# Side chains at the interface of a minibinder and a serine hydrolase

Our target is a serine hydrolase domain-containing protein from Pseudogymnoascus: MRFLCLHGLGCNADIFEAQTAQIREQLGDSHTFDFPEGEYDIPAPKEITAIYPPPYLSWHPPHTLDTHIAQGLLDIRTYIADNGPYDACLGFSQGAVMLALLLLEDSAAAIKSSTTNGTTNDSSANSNGTNGTSTTNGSSNGSTTPPTPLFDLAIFLSGSLYPLATPLLASGARISIPTTHVWGGKRDYVTLNGAGEALRDACVSEGRVVVEHGEGHVVPRGEGGVRAVVGGVERGG

Our starting design is a minibinder of 78 residues: SLEKLRDKLEKIAKKHGVTSFEIIEDEGVLIQVEGDDDALKRRILEKAAEEIGKELKKAGYEYYVVMPVNGMAFIQVF

Predicted structure:
């Protein structure tokens, strides 16, 4: 599988490549990984700055408005259009949040298209009977068929949701691909007060896996945490 | 340490209408607002996080505000 890899807050491509090295090694050589970068400089945690040189990057400006997050999502979509397609996406922390929003936006858009298009096309034609073709999956020309998903598999390392997700979920949007949710235990803030569970519950239960390691808000490096991530990928793929 | 700032930061949070305040050791400050009005909750959290962030900068921290779900903000420190 070809993976898009979305780094966490205060990281970069080289840092995330280093952080994921054990996961990538255990997955094996049949997979490829692409590491884009956020465009916004920010401070990084001491455990990052002690080991890795700058830059330290974010997918959107710090202390941010919904419009800045939307620009960050557009930047990632542009990168996918220029460098894709991808089979899977692996996101850590902020990268996992951006991944969740991309998928929820696509789901919401598909729902809106199907509910506003009741007079122009028969959705029984998802078989798409408007031109008599036997198969028309993923058509975007005003069909009621859902678009092709950006990814066939999503892996959320210490993921959560921004408030921007609330209206998408209220519209009925859900993440319908197989998902793996990886939590770092008591020292990982996504395990507090339902934050990580909100993202989990935004995903369909079929193909959904939840695993926990005790290493905190980090990409897991211990054997147990690495195996849990790899197991989730193998079950989803 | 963030614990040395607890009383000051908690007073700031309560002043804005925050209903839950928690320090997560070495990571940051978690604040929550309960209620039915999503726009009001968000505005309370944004204003509280801004003022908490200013106090953190005075104390020598850098910070980043994360809103991991509606009604919650985490002020991550560096």

Let's look at the site, which is made mostly of target loops. The binder meets it chiefly through strands 3 and 4, touching the target's Pro43 to Pro45, Pro62 and His63, Leu161 and Pro163, and the stretch from Tyr189 to Ala195.

Every structure and effect you'll see is computed, by comparing predicted interfaces, and none is measured. Edits are always to the binder, and we judge each variant against the best design so far, the reference.

## 1. p.Phe78Gln

For p.Phe78Gln, predicted binding is lower, so the start remains our reference. On strand 4, the phenylalanine rests against the target's Ala44 and Pro45. With glutamine, the binder cannot be placed reliably, so we can only infer that a polar amide suits this nonpolar patch poorly.

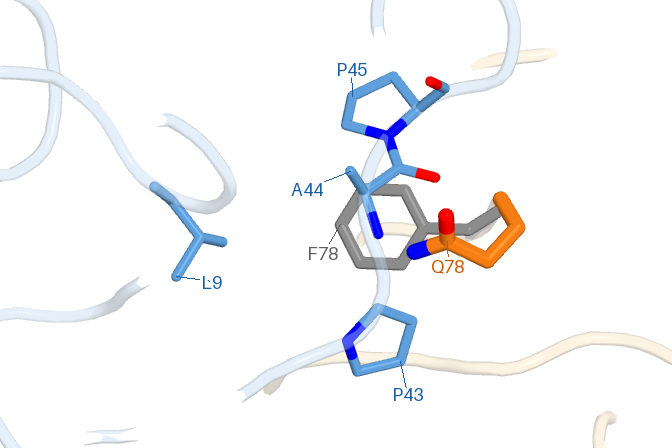
Here p.Phe78Gln is overlaid on the reference pose, with the old side chain gray, the new one orange, and target residues Leu9, Pro43, Ala44 and Pro45 blue. In every panel, a dashed line is a polar contact in that particular model; the text goes by what most predictions agree on, which may be fewer bonds.

## 2. p.Tyr64Phe and p.Met72Pro

Take p.Tyr64Phe with p.Met72Pro, and predicted binding moves in neither direction. We keep neither. On strand 3, ring 64 still touches target Leu9 and Pro62 but, lacking its hydroxyl, loses hydrogen bonds to His60 and Gln94. On strand 4, residue 72 trades target Asn193 for Leu192. Those hydrogen bonds appear dispensable here.

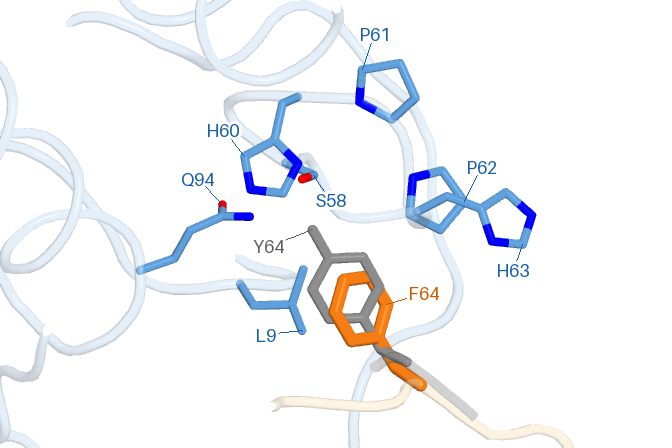
We see p.Tyr64Phe among target residues including Leu9, His60, Pro62 and Gln94.

## 3. p.Tyr63Gln

In the model, p.Tyr63Gln is a probable impairment, and we leave it behind. This strand 3 tyrosine lies against the target's His63, whereas the glutamine variant has no dependable pose. A broad ring plausibly supports the histidine better than a flexible amide does.

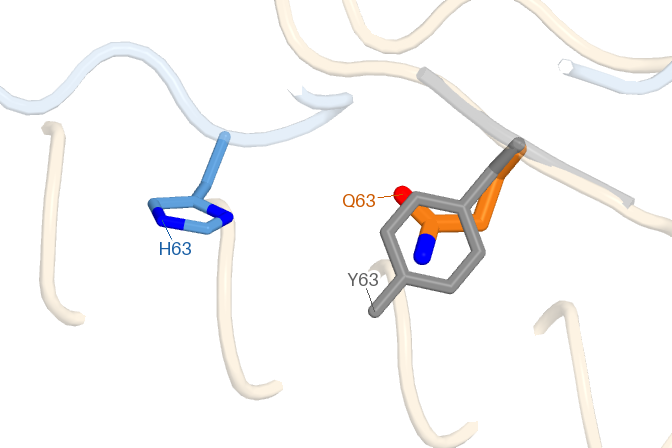
This is p.Tyr63Gln beside the target's His63.

## 4. p.Gln76Val

For p.Gln76Val, computed binding is steady, and the reference stands. The strand 4 glutamine only grazes target Leu9, and valine finds no lasting partner, so there seems little to lose in this pose.

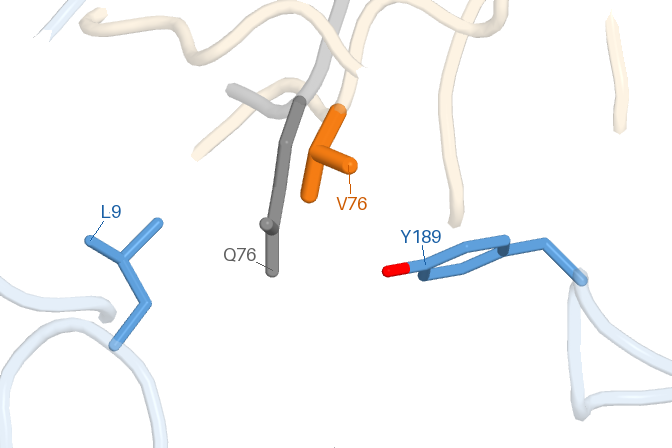
The edit p.Gln76Val appears with target Leu9 and Tyr189.

## 5. p.Glu62Val and p.Tyr64Leu

With p.Glu62Val and p.Tyr64Leu, the predicted direction is downward, so both are dropped. In the reference, strand 3 sets Glu62 against target Pro43, and Tyr64 against target Leu9 and Pro62. The variant's placement is uncertain. Losing the ring may matter, since phenylalanine is tolerated, but we can't separate these edits.

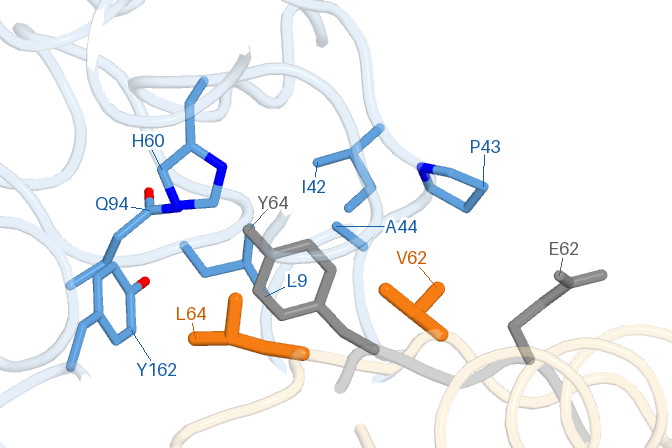
Both p.Tyr64Leu and p.Glu62Val appear near target Leu9, Pro43, His60 and Gln94.

## 6. p.Glu62Asp and p.Met67Gln

Together, p.Glu62Asp and p.Met67Gln are modelled as a probable wash, and neither stays. On strand 3, the shorter acid still reaches target Pro43, and glutamine takes methionine's place against target Pro163. Preserved packing may explain the tie.

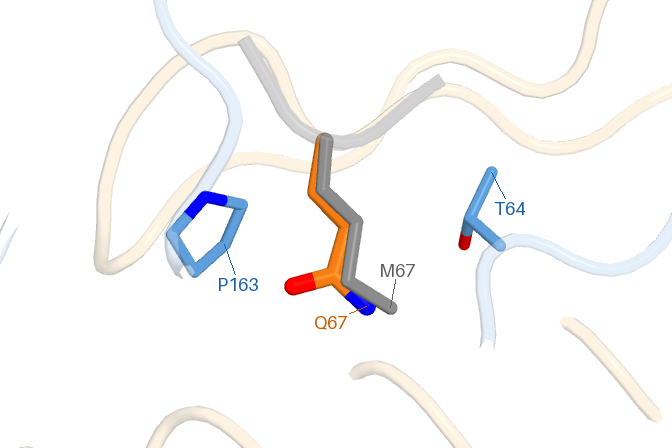
Here is p.Met67Gln with the target's Thr64 and Pro163.

## 7. p.Glu27Lys and p.Pro68Met

For p.Glu27Lys with p.Pro68Met, predicted binding is higher, and both enter the reference. On strand 2, Glu27 only brushes the target, while lysine forms a salt bridge with target Glu47. On strand 3, residue 68 gives up target Ala195 and a backbone hydrogen bond to Leu161, and meets Pro163 instead.

The pose shifts too: binder Met67 gains packing, while binder Tyr64 loses its hydrogen bonds. Either the charge pair or a strand freed of proline could help.

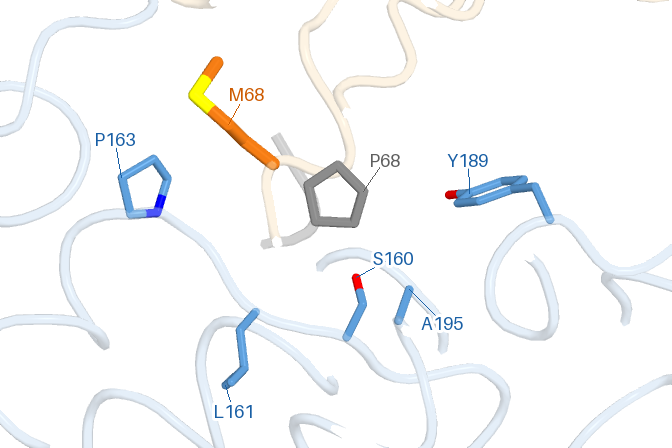
We see p.Pro68Met with target Ser160, Leu161, Pro163, Tyr189 and Ala195.

## 8. p.Val66Trp

With p.Val66Trp, predicted binding moves sharply upward, giving us a new reference. On strand 3, valine touches target Tyr189, but tryptophan reaches Leu9, Gln94, Tyr162 and Val190. Its large ring probably fills space that valine leaves empty. As the pose shifts again, binder Lys27 picks up target Tyr189 and binder Leu30 meets target Leu192, while binder Met67 sheds its recently gained packing.

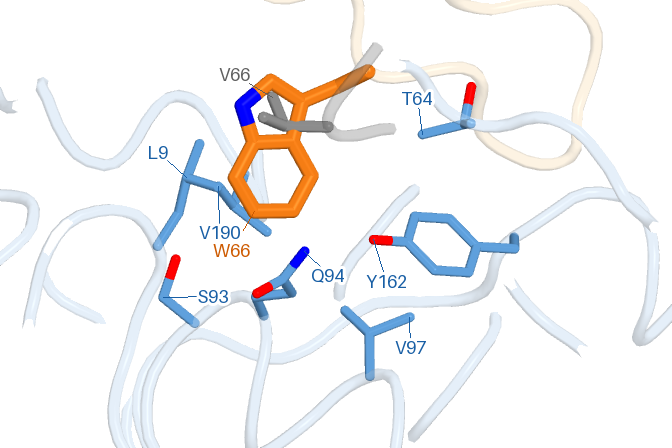
This view shows p.Val66Trp among target residues including Leu9, Gln94, Tyr162 and Val190.

## 9. p.Glu22Phe and p.Met72Asn

The prediction for p.Glu22Phe with p.Met72Asn is a probable wash, leaving the reference unchanged. On strand 1, either residue 22 merely skims target Asn193. Residue 72 exchanges packing against target Leu192, Asn193 and Ala195 for a hydrogen bond to the Asn193 backbone, perhaps an even trade.

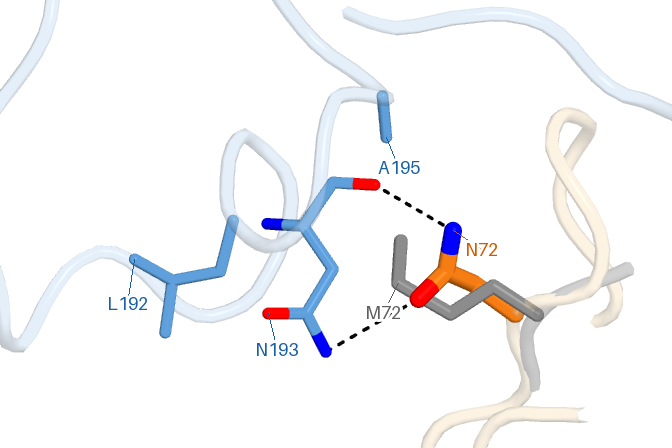
Here p.Met72Asn is drawn with target Leu192, Asn193 and Ala195.

## 10. p.Met68Pro and p.Val69Phe

For p.Met68Pro with p.Val69Phe, expected binding is far lower, and we discard both. Residue 68 leaves target Val190, its partner in the current pose, and makes a backbone hydrogen bond to Ser160. Its strand 3 neighbour, residue 69, loses backbone pairing with target Leu161 and lies against Gly194, Ala195 and Ala198. Proline's rigidity or phenylalanine's bulk may pull the strand out of alignment.

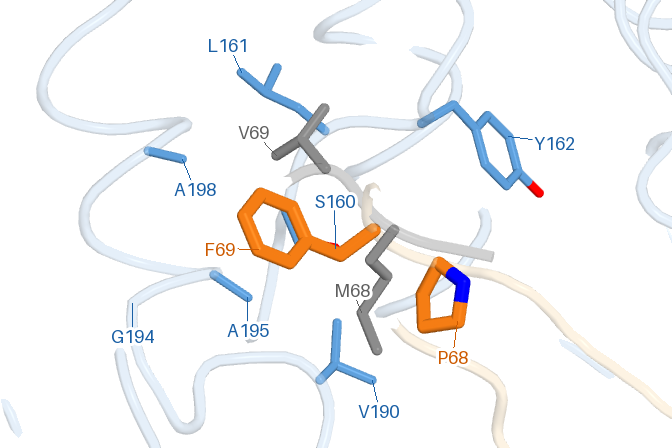
Both p.Val69Phe and p.Met68Pro appear near target Ser160, Leu161, Val190 and Ala195.

## 11. p.Met67Lys

With p.Met67Lys, computed binding heads downward, so methionine stays. Lysine still touches target Pro163 but loses the packing and backbone hydrogen bond with target Thr64, which binder Tyr64 also stops touching. Uncharged glutamine is tolerated in variant 6, albeit in an earlier pose, so charge may be the difficulty.

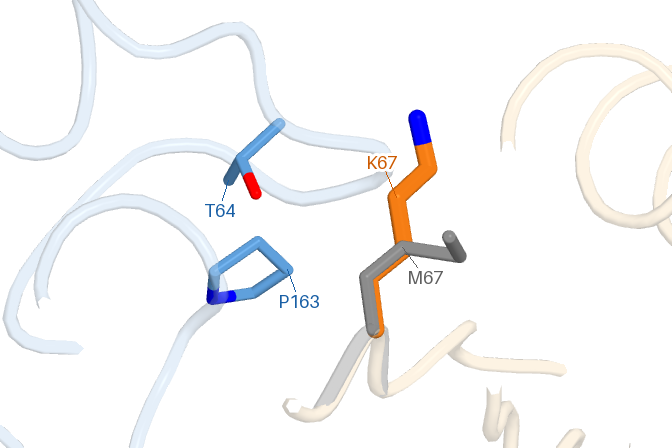
This is p.Met67Lys beside target Thr64 and Pro163.

## 12. p.Glu22Leu and p.Arg42Glu

The pair p.Glu22Leu and p.Arg42Glu is modelled as a probable impairment and is set aside. Residue 22 loses only a marginal contact. On helix 2, residue 42 stays against target Pro163 but loses its salt bridge to target Asp66. Putting an acid near an acid is the likelier cause, though it isn't tested alone.

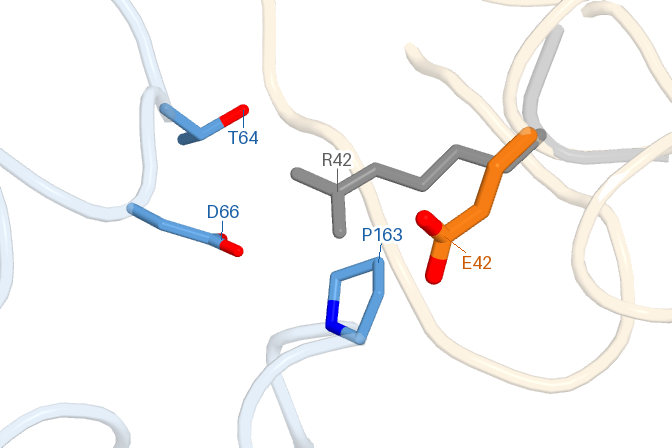
We see p.Arg42Glu with target Thr64, Asp66 and Pro163.

## 13. p.Glu62Asp and p.Met72Glu

For p.Glu62Asp with p.Met72Glu, predicted binding holds steady, as does the reference. Aspartate again keeps target Pro43, while glutamate 72 only brushes the surface that methionine covers. That suggests methionine's packing contributes little.

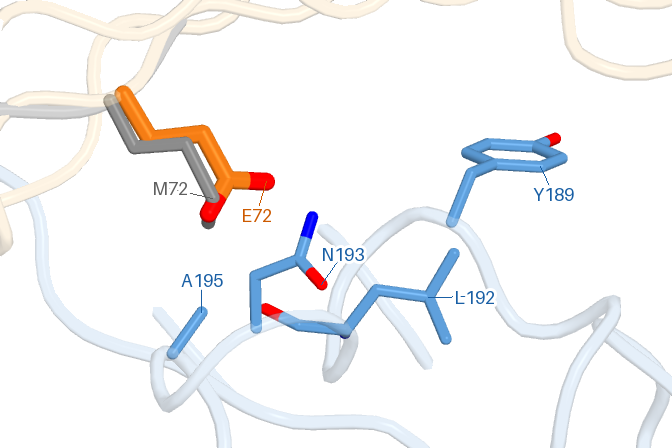
The edit p.Met72Glu appears with target Tyr189, Leu192, Asn193 and Ala195.

## 14. p.Val69Met

Take p.Val69Met, and modelled binding shows no real movement, so valine remains. Methionine preserves the backbone pairing and packing with target Leu161 and extends to Pro163, Ala165, Thr166 and Leu169. Notice that touching more surface needn't improve a prediction.

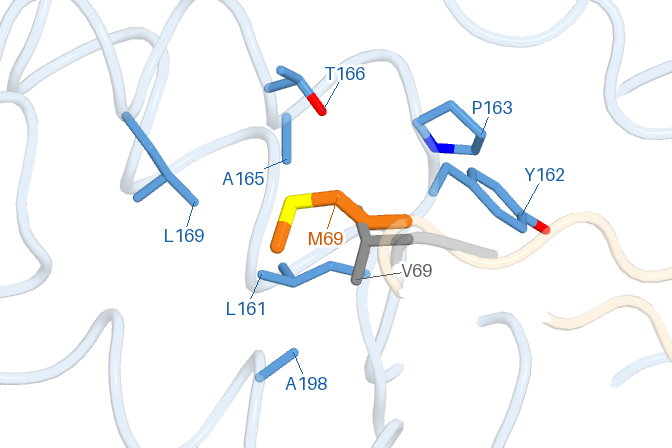
Here is p.Val69Met among target residues including Leu161, Pro163, Thr166 and Leu169.

## 15. p.Met72Ile

In the model, p.Met72Ile is a probable improvement, and we carry it forward. Isoleucine keeps target Ala195 but lets go of Leu192 and Asn193, and binder Asn70 loses a hydrogen bond to target Gly194. The contacts don't explain the gain. Perhaps isoleucine, branched near the backbone, favors a strand more than the other residues tried here.

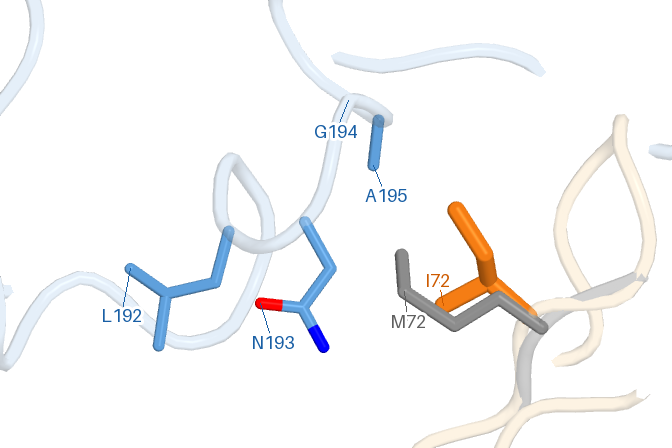
This view shows p.Met72Ile with target Leu192, Asn193, Gly194 and Ala195.

## 16. p.Tyr64Arg and p.Phe74Pro

For p.Tyr64Arg with p.Phe74Pro, predicted binding is much lower, and neither is kept. Binder Tyr64 now nestles among target Leu9, Ile42, Pro62, His63 and Thr64, hydrogen bonding to Gln94. On strand 4, Phe74 leans on target Tyr189. The variant yields no trustworthy pose. Lost rings, a crowded charge or proline disrupting the strand could each contribute.

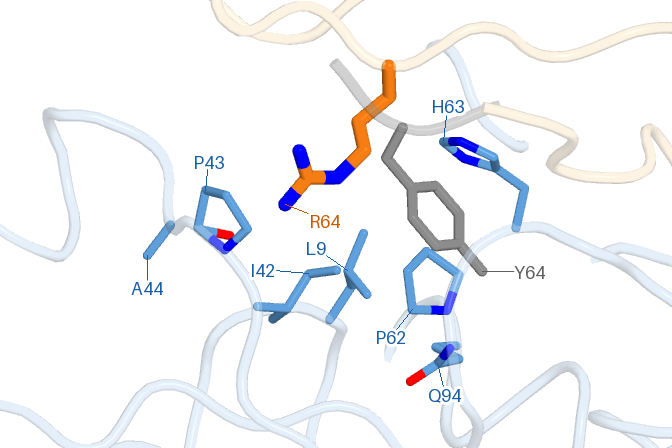
Overlaid on the reference pose, p.Tyr64Arg appears near target Leu9, Ile42, Pro62, His63 and Gln94.

## 17. p.Gln32Val

With p.Gln32Val, predicted binding goes neither up nor down, and glutamine stays. On strand 2, a hydrogen bond to target Asn193 becomes packing against the same residue, which may compensate.

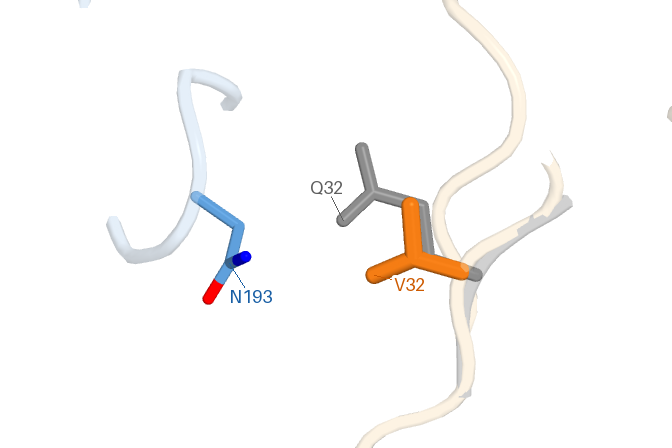
Here p.Gln32Val is drawn beside target Asn193.

## What this target wants

Our best design carries p.Glu27Lys, p.Val66Trp, p.Pro68Met and p.Met72Ile, and is predicted to bind far better than the start.

Here is its sequence: SLEKLRDKLEKIAKKHGVTSFEIIEDKGVLIQVEGDDDALKRRILEKAAEEIGKELKKAGYEYYVWMMVNGIAFIQVF

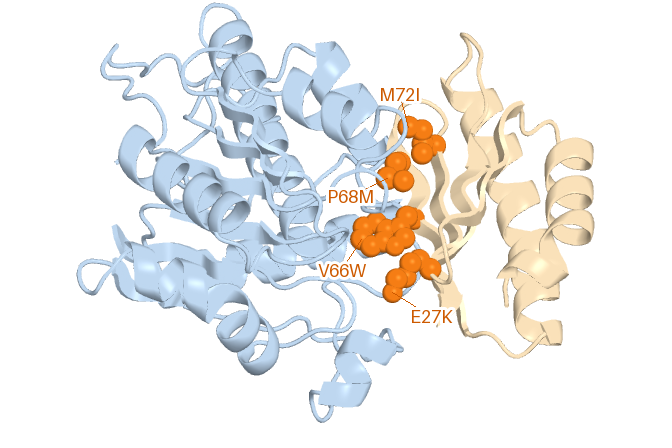
The whole complex shows the target in pale blue and the binder in pale orange, with side chains that differ from the start as orange spheres.

So what should you take away? The predictions favor an interface carried by binder strand 3, with tryptophan at 66, aromatic rings at 63 and 64, and backbone hydrogen bonds from 65, 67 and 69 to the target's His63, Thr64 and Leu161. On strand 4, they favor isoleucine at 72 and phenylalanine at 78.

With less certainty, because the edits come in pairs, they favor methionine at binder position 68, a ring at 74, and positive charges at 27 and 42 facing the target's Glu47 and Asp66. Binder positions 22, 32 and 76 look more forgiving, and 62 accepts either acid.

They argue against replacing the binder's contact rings with polar side chains, putting lysine at 67, or reversing the charge at 42. Be wary, too, of proline at 68 or 74 and phenylalanine at 69, each part of a pair with a large predicted loss.